Designing a minibinder against an Actinomycetes HIT domain protein

An arginine sits on a loop of our target, a HIT domain-containing protein from Actinomycetes. It is the one basic residue in a site otherwise rich in prolines, leucines and acidic side chains.

Here is the target: MPPVGEWDMFPFEGDIRTRPLTTPTEADRPRTGEDPADCWRCQQGTSDAIWSDERWFVSPLPKPSGLPVVAILYPRAHHDLGDMPRHLVAELGPLIQRIERAIVSLGEIGRVHVCRWGDGSAHFHMWFMARTARLPQTVGSLAAIWDDILPPLPENLWRETLADLARRLAATGGTSHL

And here is our starting minibinder: MRKLTPLEQFEEQARIIKERGSNPIKQSLFVLLLYEVVKEEYPGMTEEEVQEYVNKNWKKELKRR

Folding the sequences together gives this model.
Amino acid sequence: MPPVGEWDMFPFEGDIRTRPLTTPTEADRPRTGEDPADCWRCQQGTSDAIWSDERWFVSPLPKPSGLPVVAILYPRAHHDLGDMPRHLVAELGPLIQRIERAIVSLGEIGRVHVCRWGDGSAHFHMWFMARTARLPQTVGSLAAIWDDILPPLPENLWRETLADLARRLAATGGTSHL
Amino acid sequence: MRKLTPLEQFEEQARIIKERGSNPIKQSLFVLLLYEVVKEEYPGMTEEEVQEYVNKNWKKELKRR
Repeated sequence: MPPVGEWDMFPFEGDIRTRPLTTPTEADRPRTGEDPADCWRCQQGTSDAIWSDERWFVSPLPKPSGLPVVAILYPRAHHDLGDMPRHLVAELGPLIQRIERAIVSLGEIGRVHVCRWGDGSAHFHMWFMARTARLPQTVGSLAAIWDDILPPLPENLWRETLADLARRLAATGGTSHL
Repeated sequence: MRKLTPLEQFEEQARIIKERGSNPIKQSLFVLLLYEVVKEEYPGMTEEEVQEYVNKNWKKELKRR
């Protein structure tokens, strides 16, 4: 049993074994959207957004999660973090805080996990993954794994939560799309 | 100190909703706890069957509490 398997929030039971590391590849696979013309996020634009302003938007996953809130922040324009213009970089800190506050204001939120990975798509995206207060298992680095494990919430409950979040975001600027 | 059973946690969440009012986040936890209760009471159900049961019945279960 690897040490992580003994953590209280570890989501699996029984004996587990780590897979051996594979030989490194000669190069990474290209991410989606390395070419802006082929970027799915750009092609979708704000069509799935719950909230937007002139430069940013927030969209949910396409299907419900078992976490109470999973929301993703995107710039409208095609940038990754490393090549983002300074004026957009300057907006990130305040915007992250604003989104976290809006999620926390829903009540009964224990933590908002704010994550950027960058391995899948070149279009910058930042995840906000909330856990319910007093539920200790969906924490930290395991929250994203729990998001893949928990049964999806009922669709009407999921949509109601997103509508409430969009309204709270719009209260301090931008436009609710719900 | 004794850990609460899934049913005990579920009933506590229902009590919290009744006493403090409902919102979608309190309901989401209620639904996850209901999911655990149903899995325990009906161990022969598949994950999909449990999910369908919970999706269909969670509001009725909340009203009963």

Nothing here is measured at the bench; every structure and every outcome comes from computation. The binder ends at residue 65, so any higher number, including our arginine, R134, belongs to the target. The binder's second helix makes most of the contacts, flanked by the first and third. We compare each mutant with the working design, the best one so far.

1. We begin with I25L+K26Y+L29A+K59L. On the second helix, I25 nestles against P68 and the target's L106 to I109 stretch, K26 meets E108, and L29 meets T132; on the third, K59 grazes N156. For this mutant, the predicted binding affinity declines sharply. The model cannot place the binder with confidence. Reshaping one hydrophobic contact while trimming another may be too much, but we cannot separate the mutations. We keep the starting design.

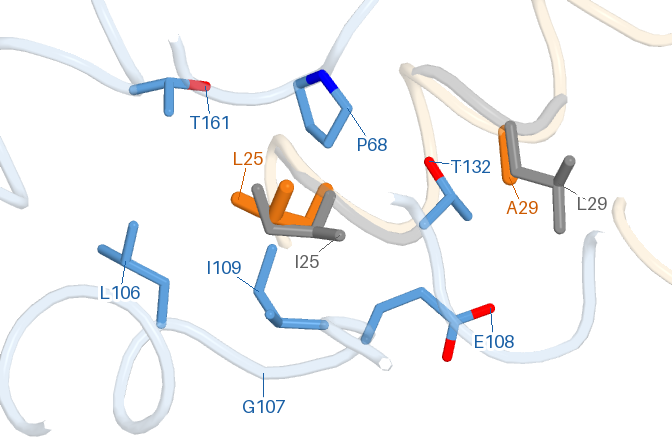
I25L and L29A near target P68, L106 to I109 and T132, with old side chains in gray, new ones in orange and target residues in blue. Only one of the repeated predictions is pictured each time, with dashes for its possible hydrogen bonds; a bond that most other predictions lack is treated as absent in the text.

2. Next is P24L+K26S+N55A+K63R. P24 starts the second helix against E160 and T161, K26 lies against E108, N55 rests on P154, and K63 has no lasting partner. Predicted affinity for the target after these mutations: improved. L24 now also reaches L157, while S26 only brushes E108 and A55 leaves P154. Elsewhere, L29 gains L135, L32 trades P151 for G66, and Y35 hydrogen-bonds to the P152 backbone. Better hydrophobic packing is a plausible reason, though no single mutation can claim it. This becomes the working design.

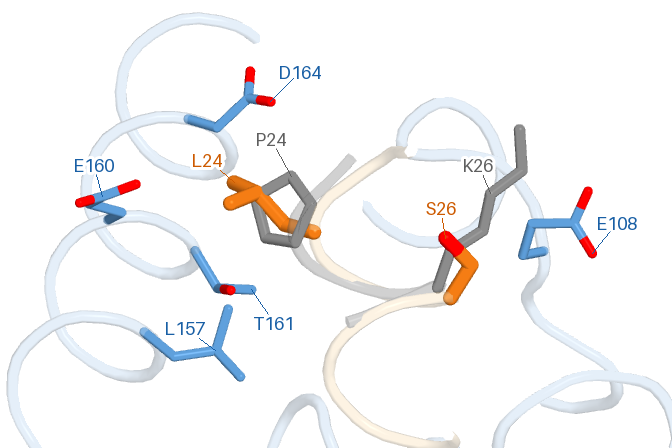
P24L and K26S beside target E108, L157, E160 and T161.

3. Now take Q27Y, where the second helix's glutamine leans on L157. For this mutant, the computed strength of binding shrinks. Tyrosine still touches L157 and Q51 picks up P151, but L32 loses G66, W58 loses L157, and Y35 loses its hydrogen bond. The ring probably crowds a spot that W58 shares. Glutamine stays.

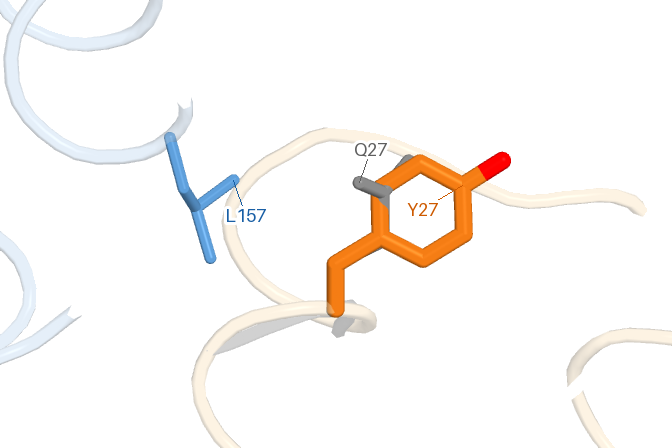
Q27Y next to target L157.

4. In Q13I+L24P+E36A+K56T, we replace Q13, which hydrogen-bonds from the first helix to R134, and L24, which covers L157, E160 and T161. E36 and K56 make no regular contact. The modelled affinity declines. Isoleucine lets go of R134, and proline keeps only E160. L32 gains L150 and P151, but I25 loses G107 and Y35 its hydrogen bond. The lost polar link and the reduced packing could both contribute, and we set this mutant aside.

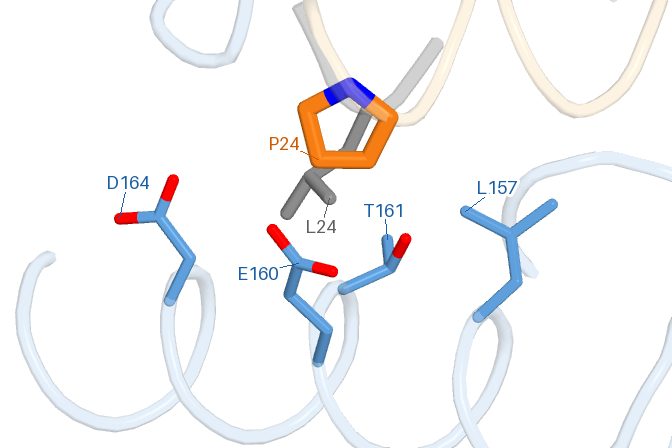
L24P facing target L157, E160 and T161.

5. Consider N23L+I25L. N23, in the loop before the second helix, hydrogen-bonds to the L106 backbone, and I25 sits among P68, L106 to I109 and T132. Predicted affinity after this pair: greatly reduced. No reliable complex emerges. A leucine side chain cannot make asparagine's hydrogen bond, and it branches farther from the backbone than isoleucine, so either mutation could spoil the fit. Neither is kept.

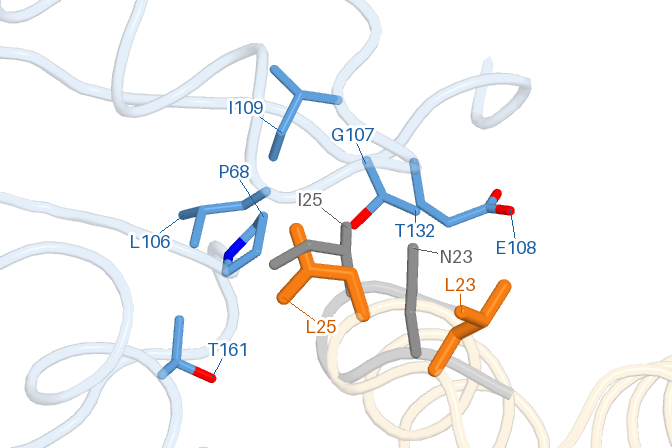
N23L and I25L by target P68 and the L106 to I109 stretch.

6. With L24K we alter only the leucine lying across L157, E160 and T161. The expected strength of binding persists, roughly at its previous level. Lysine touches the same residues, with no salt bridge to E160 appearing. Its long hydrocarbon stem presumably stands in for leucine. We stay with L24.

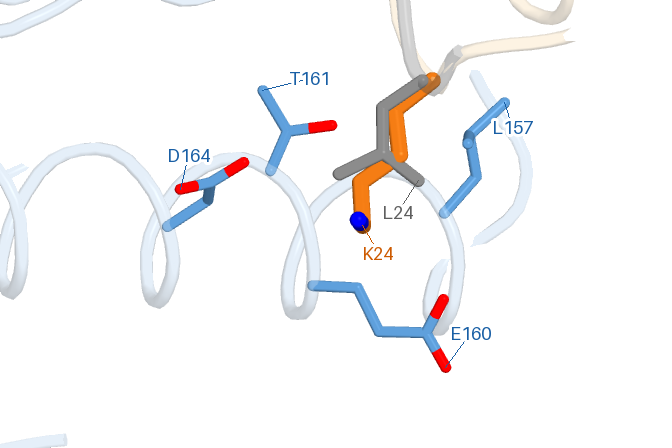
L24K alongside target L157, E160 and T161.

7. L24F puts an aromatic ring on that same patch of target helix. For this mutant, the predicted affinity holds about steady. Phenylalanine keeps leucine's partners and extends to D164, while N23 adds a hydrogen bond to the G107 backbone. The position seems open enough to accept several large side chains, and extra contacts need not bring a benefit. Leucine remains.

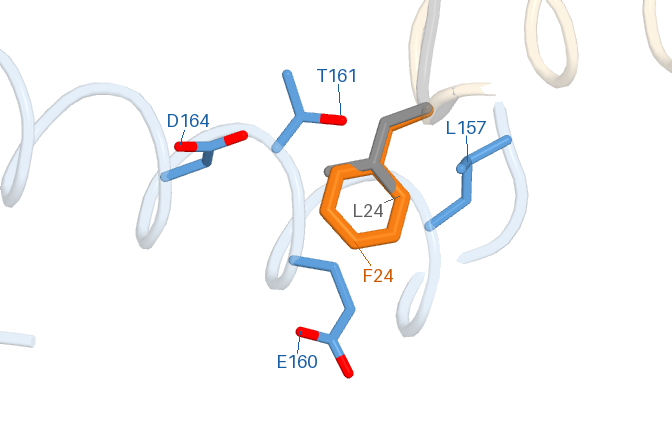
L24F with target L157, E160, T161 and D164.

8. Farther along the second helix we have L32F, where the leucine rests on G66. Computed affinity after L32F: reduced. The ring settles on L150 instead, and Q51 gains P151, but S28 loses L153, L29 loses L135, and Y35 loses its hydrogen bond. That pattern suggests the extra bulk levers the helix out of its seat. We keep leucine.

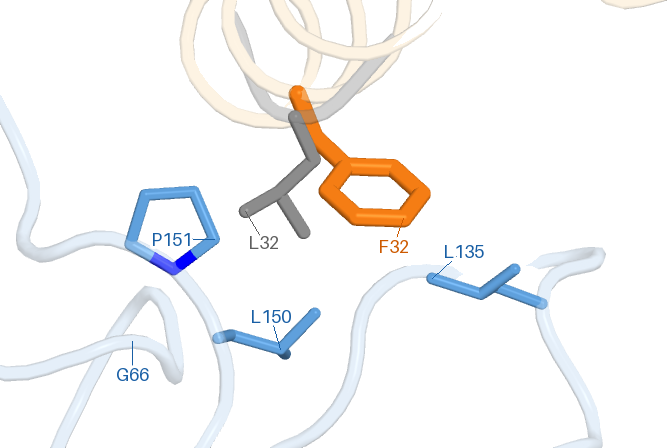
L32F among target G66, L135, L150 and P151.

9. Q13E+K39E brings in two acids. Q13 hydrogen-bonds to R134, while K39, on the second helix, has no steady partner. For this mutant, the predicted strength of binding grows. E13 forms a salt bridge with R134, N23 adds a hydrogen bond to the G107 backbone, and E39 stays out of contact. Glutamate offers glutamine's reach with a complementary charge, which is the likely explanation, although K39E may contribute. Both mutations enter the working design.

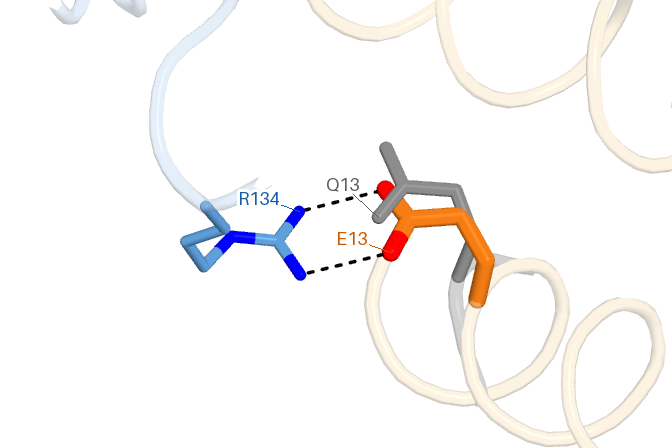
Q13E opposite target R134.

10. Q9K changes a first-helix residue that makes no lasting contact with the target. The modelled affinity improves. Lysine finds no partner either, and the only new contact is elsewhere, between L32 and P151. The contacts do not really explain this result. We carry K9 forward in the working design.

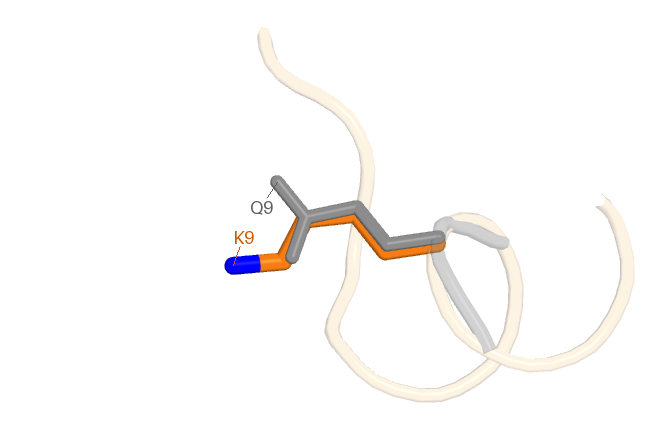
Q9K, with no target residue near enough to draw.

11. Now we make L24F+I25L+S26K+Y35Q. L24 lies on L157 and E160, I25 fills its niche by P68, and S26 skims E108. Y35 covers P151 and P152 and hydrogen-bonds to the latter's backbone. Predicted affinity after these mutations: much reduced. The model finds no convincing placement. L24F was tolerated alone and the starting design bound with K26 in the model, so suspicion falls mainly on I25L and the loss of the tyrosine ring. The working design stands.

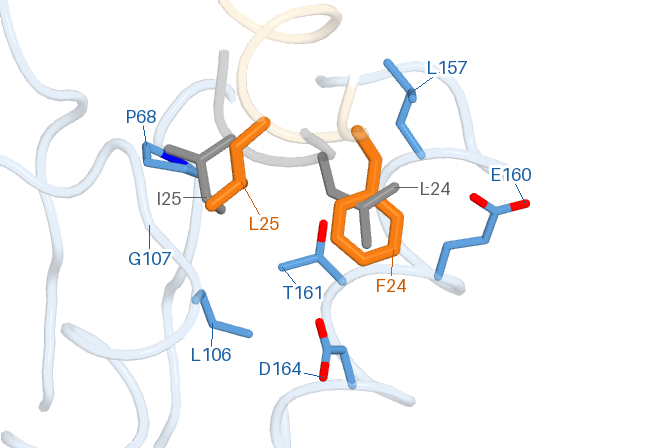
L24F and I25L near target P68, L106, G107, L157 and E160.

12. E13D shortens the side chain that forms the salt bridge with R134 by one methylene. The computed strength of binding shrinks. Aspartate makes no steady contact, and I25 loses G107; a new salt bridge between R20 and E108 does not make up the difference. Since the charge is the same, reach appears to matter. We retain glutamate.

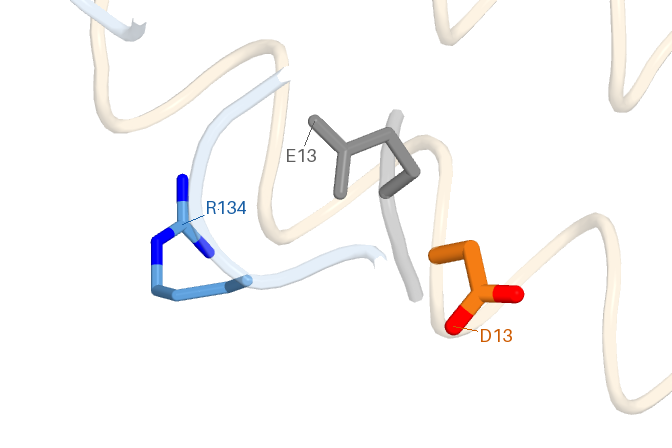
E13D and target R134.

13. In E13V+S28F, we replace the partner of R134 and a small second-helix serine that sits against L153. The predicted affinity declines steeply. We get no dependable model of the complex. Valine cannot form the salt bridge, and phenylalanine may not fit where serine lies so close to the target, but their shares are unknown. We adopt neither.

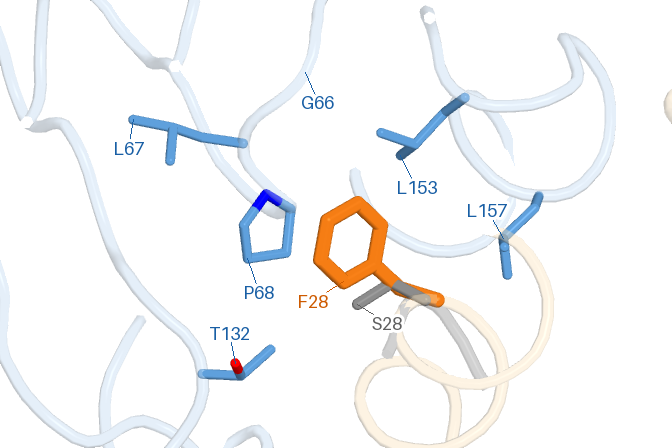
S28F surrounded by target G66, P68, T132, L153 and L157.

14. Next comes L29M+K59E. L29 touches T132 and L135, and K59 only brushes N156 and E160. Expected affinity after this pair: essentially unchanged. Methionine keeps L135 and exchanges T132 for R134, while E59 hydrogen-bonds to N156. A flexible hydrophobic side chain seems an adequate substitute at 29, though opposing effects could be cancelling. The working design stays as it is.

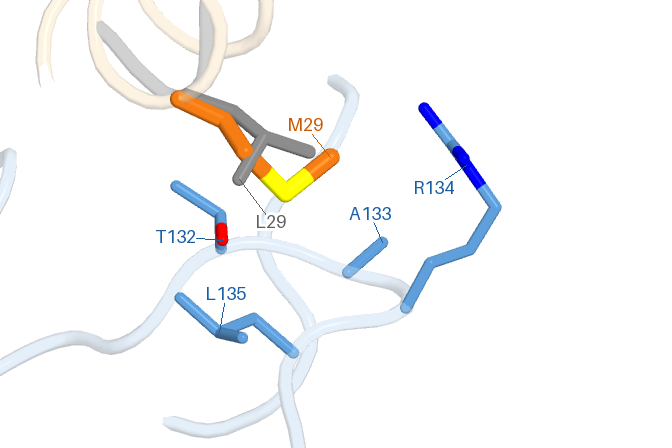
L29M beside the target's T132 to L135 stretch.

15. Take E13I+I16V+N23D+L32N. E13 pairs with R134, which I16 also grazes. N23 hydrogen-bonds to the L106 and G107 backbone and touches E108, and L32 contacts G66, L150 and P151. The modelled strength of binding shrinks dramatically. I13 and V16 make no steady contact, D23 puts a negative charge beside E108, and N32 swaps hydrophobic packing for a hydrogen bond to the G66 backbone. I25 loses G107, while S28 gains P68 and V31 gains L153. Repulsion and lost anchors probably add up. We drop this mutant.

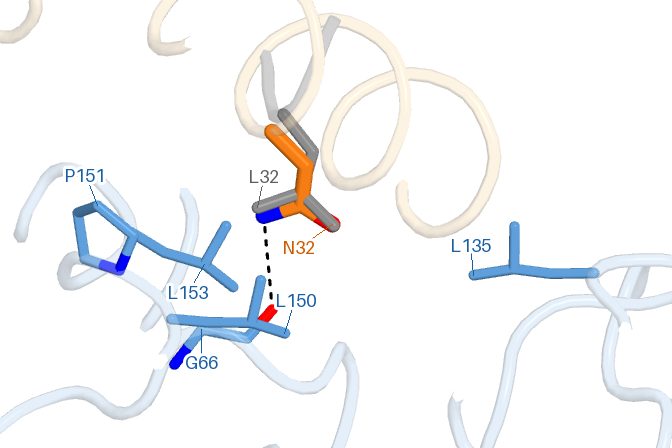
L32N near target G66, L150 and P151.

16. E13D+I25L+L29R+V31A alters the partner of R134, the isoleucine by P68, the leucine on T132 and L135, and the valine on P154. For this mutant, the predicted affinity declines heavily. The binder's position is left uncertain. E13D was already unfavorable alone, and an arginine at 29 would bring positive charge onto a partly hydrophobic patch next to R134. I25L and the smaller A31 may add to the cost. Nothing is carried forward.

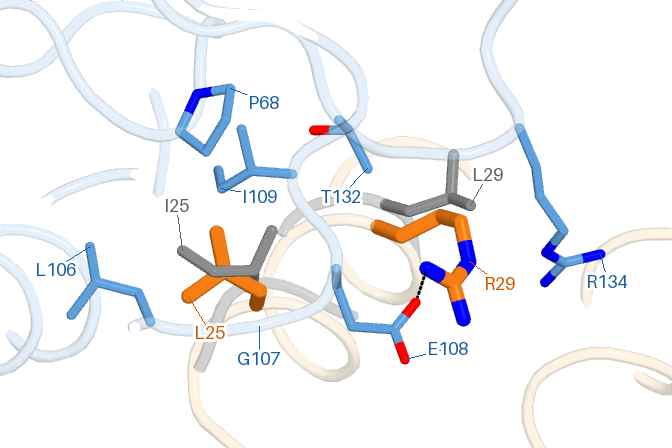
I25L and L29R with target P68, L106 to I109, T132 and R134.

17. In L24K+I25L+Y35I+W58I, we change L24 on L157 and E160, I25 in its niche, and two aromatics. Y35 lies on P151 and P152; W58, on the third helix, covers P154 and L157 and hydrogen-bonds to N156. Computed affinity after these mutations: far lower. No trustworthy arrangement appears. L24K alone made little difference, which points to the others. Aromatic rings stack well on proline, and isoleucine offers neither a ring nor a side-chain hydrogen bond. We keep the working design.

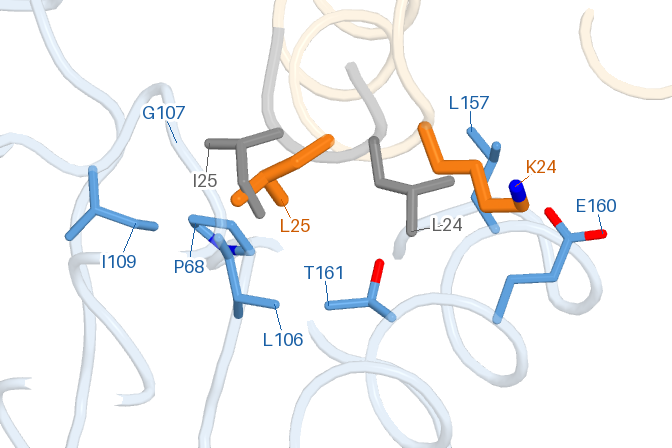
L24K and I25L near target P68, L106, I109, L157 and E160.

18. Here is N23V+L24P+L29A+L32F. N23 holds the L106 and G107 backbone, L24 lies on L157 and E160, L29 on T132 and L135, and L32 on G66, L150 and P151. The predicted strength of binding shrinks severely. The model settles on no credible complex. L32F was unfavorable by itself, and removing asparagine's hydrogen bonds while shrinking two leucines probably compounds the damage. The working design is unchanged.

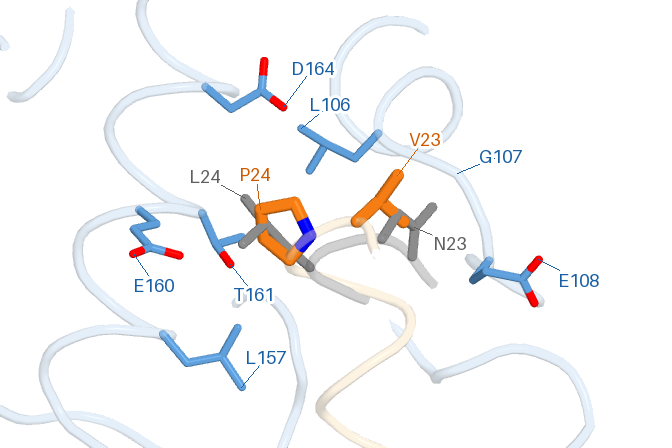
N23V and L24P by target L106 to E108, L157 and E160.

Our best design is therefore mutant 10, which carries Q9K+Q13E+P24L+K26S+K39E+N55A+K63R. It is predicted to bind far better than the starting design, with a confidently modelled interface.

Its sequence is: MRKLTPLEKFEEEARIIKERGSNLISQSLFVLLLYEVVEEEYPGMTEEEVQEYVAKNWKKELRRR

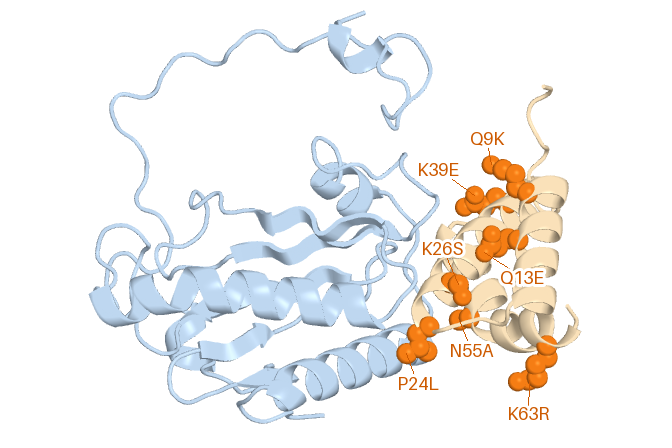
The final complex, with the target in pale blue, the binder in pale orange and side chains that differ from the start as orange spheres.

So what does this target want? The predictions favor a glutamate at binder position 13, long enough to reach R134, and an asparagine at 23 to hydrogen-bond with the L106 and G107 backbone. They favor keeping isoleucine at 25: every mutant with leucine there loses a reliable fit, although I25L is never tested alone.

Along the second helix, the modelled interface uses a sizeable side chain at 24, where leucine, lysine and phenylalanine do about equally well, then glutamine at 27, a small serine at 28, leucine or perhaps methionine at 29, valine at 31 and leucine at 32. The aromatics Y35 and W58 cover the proline-rich loop from P151 to P154 and add hydrogen bonds, though our evidence for them comes from contacts and combined mutations. Away from the interface, lysine is preferred over glutamine at 9, for unclear reasons.

The predictions argue most directly against a shorter acid at 13, tyrosine at 27 and phenylalanine at 32. Less directly, they warn against a hydrophobic residue at 13, bulk at 28, and placing an acid beside E108 or a base beside R134, where the final design's R20 still leaves two positive charges close together.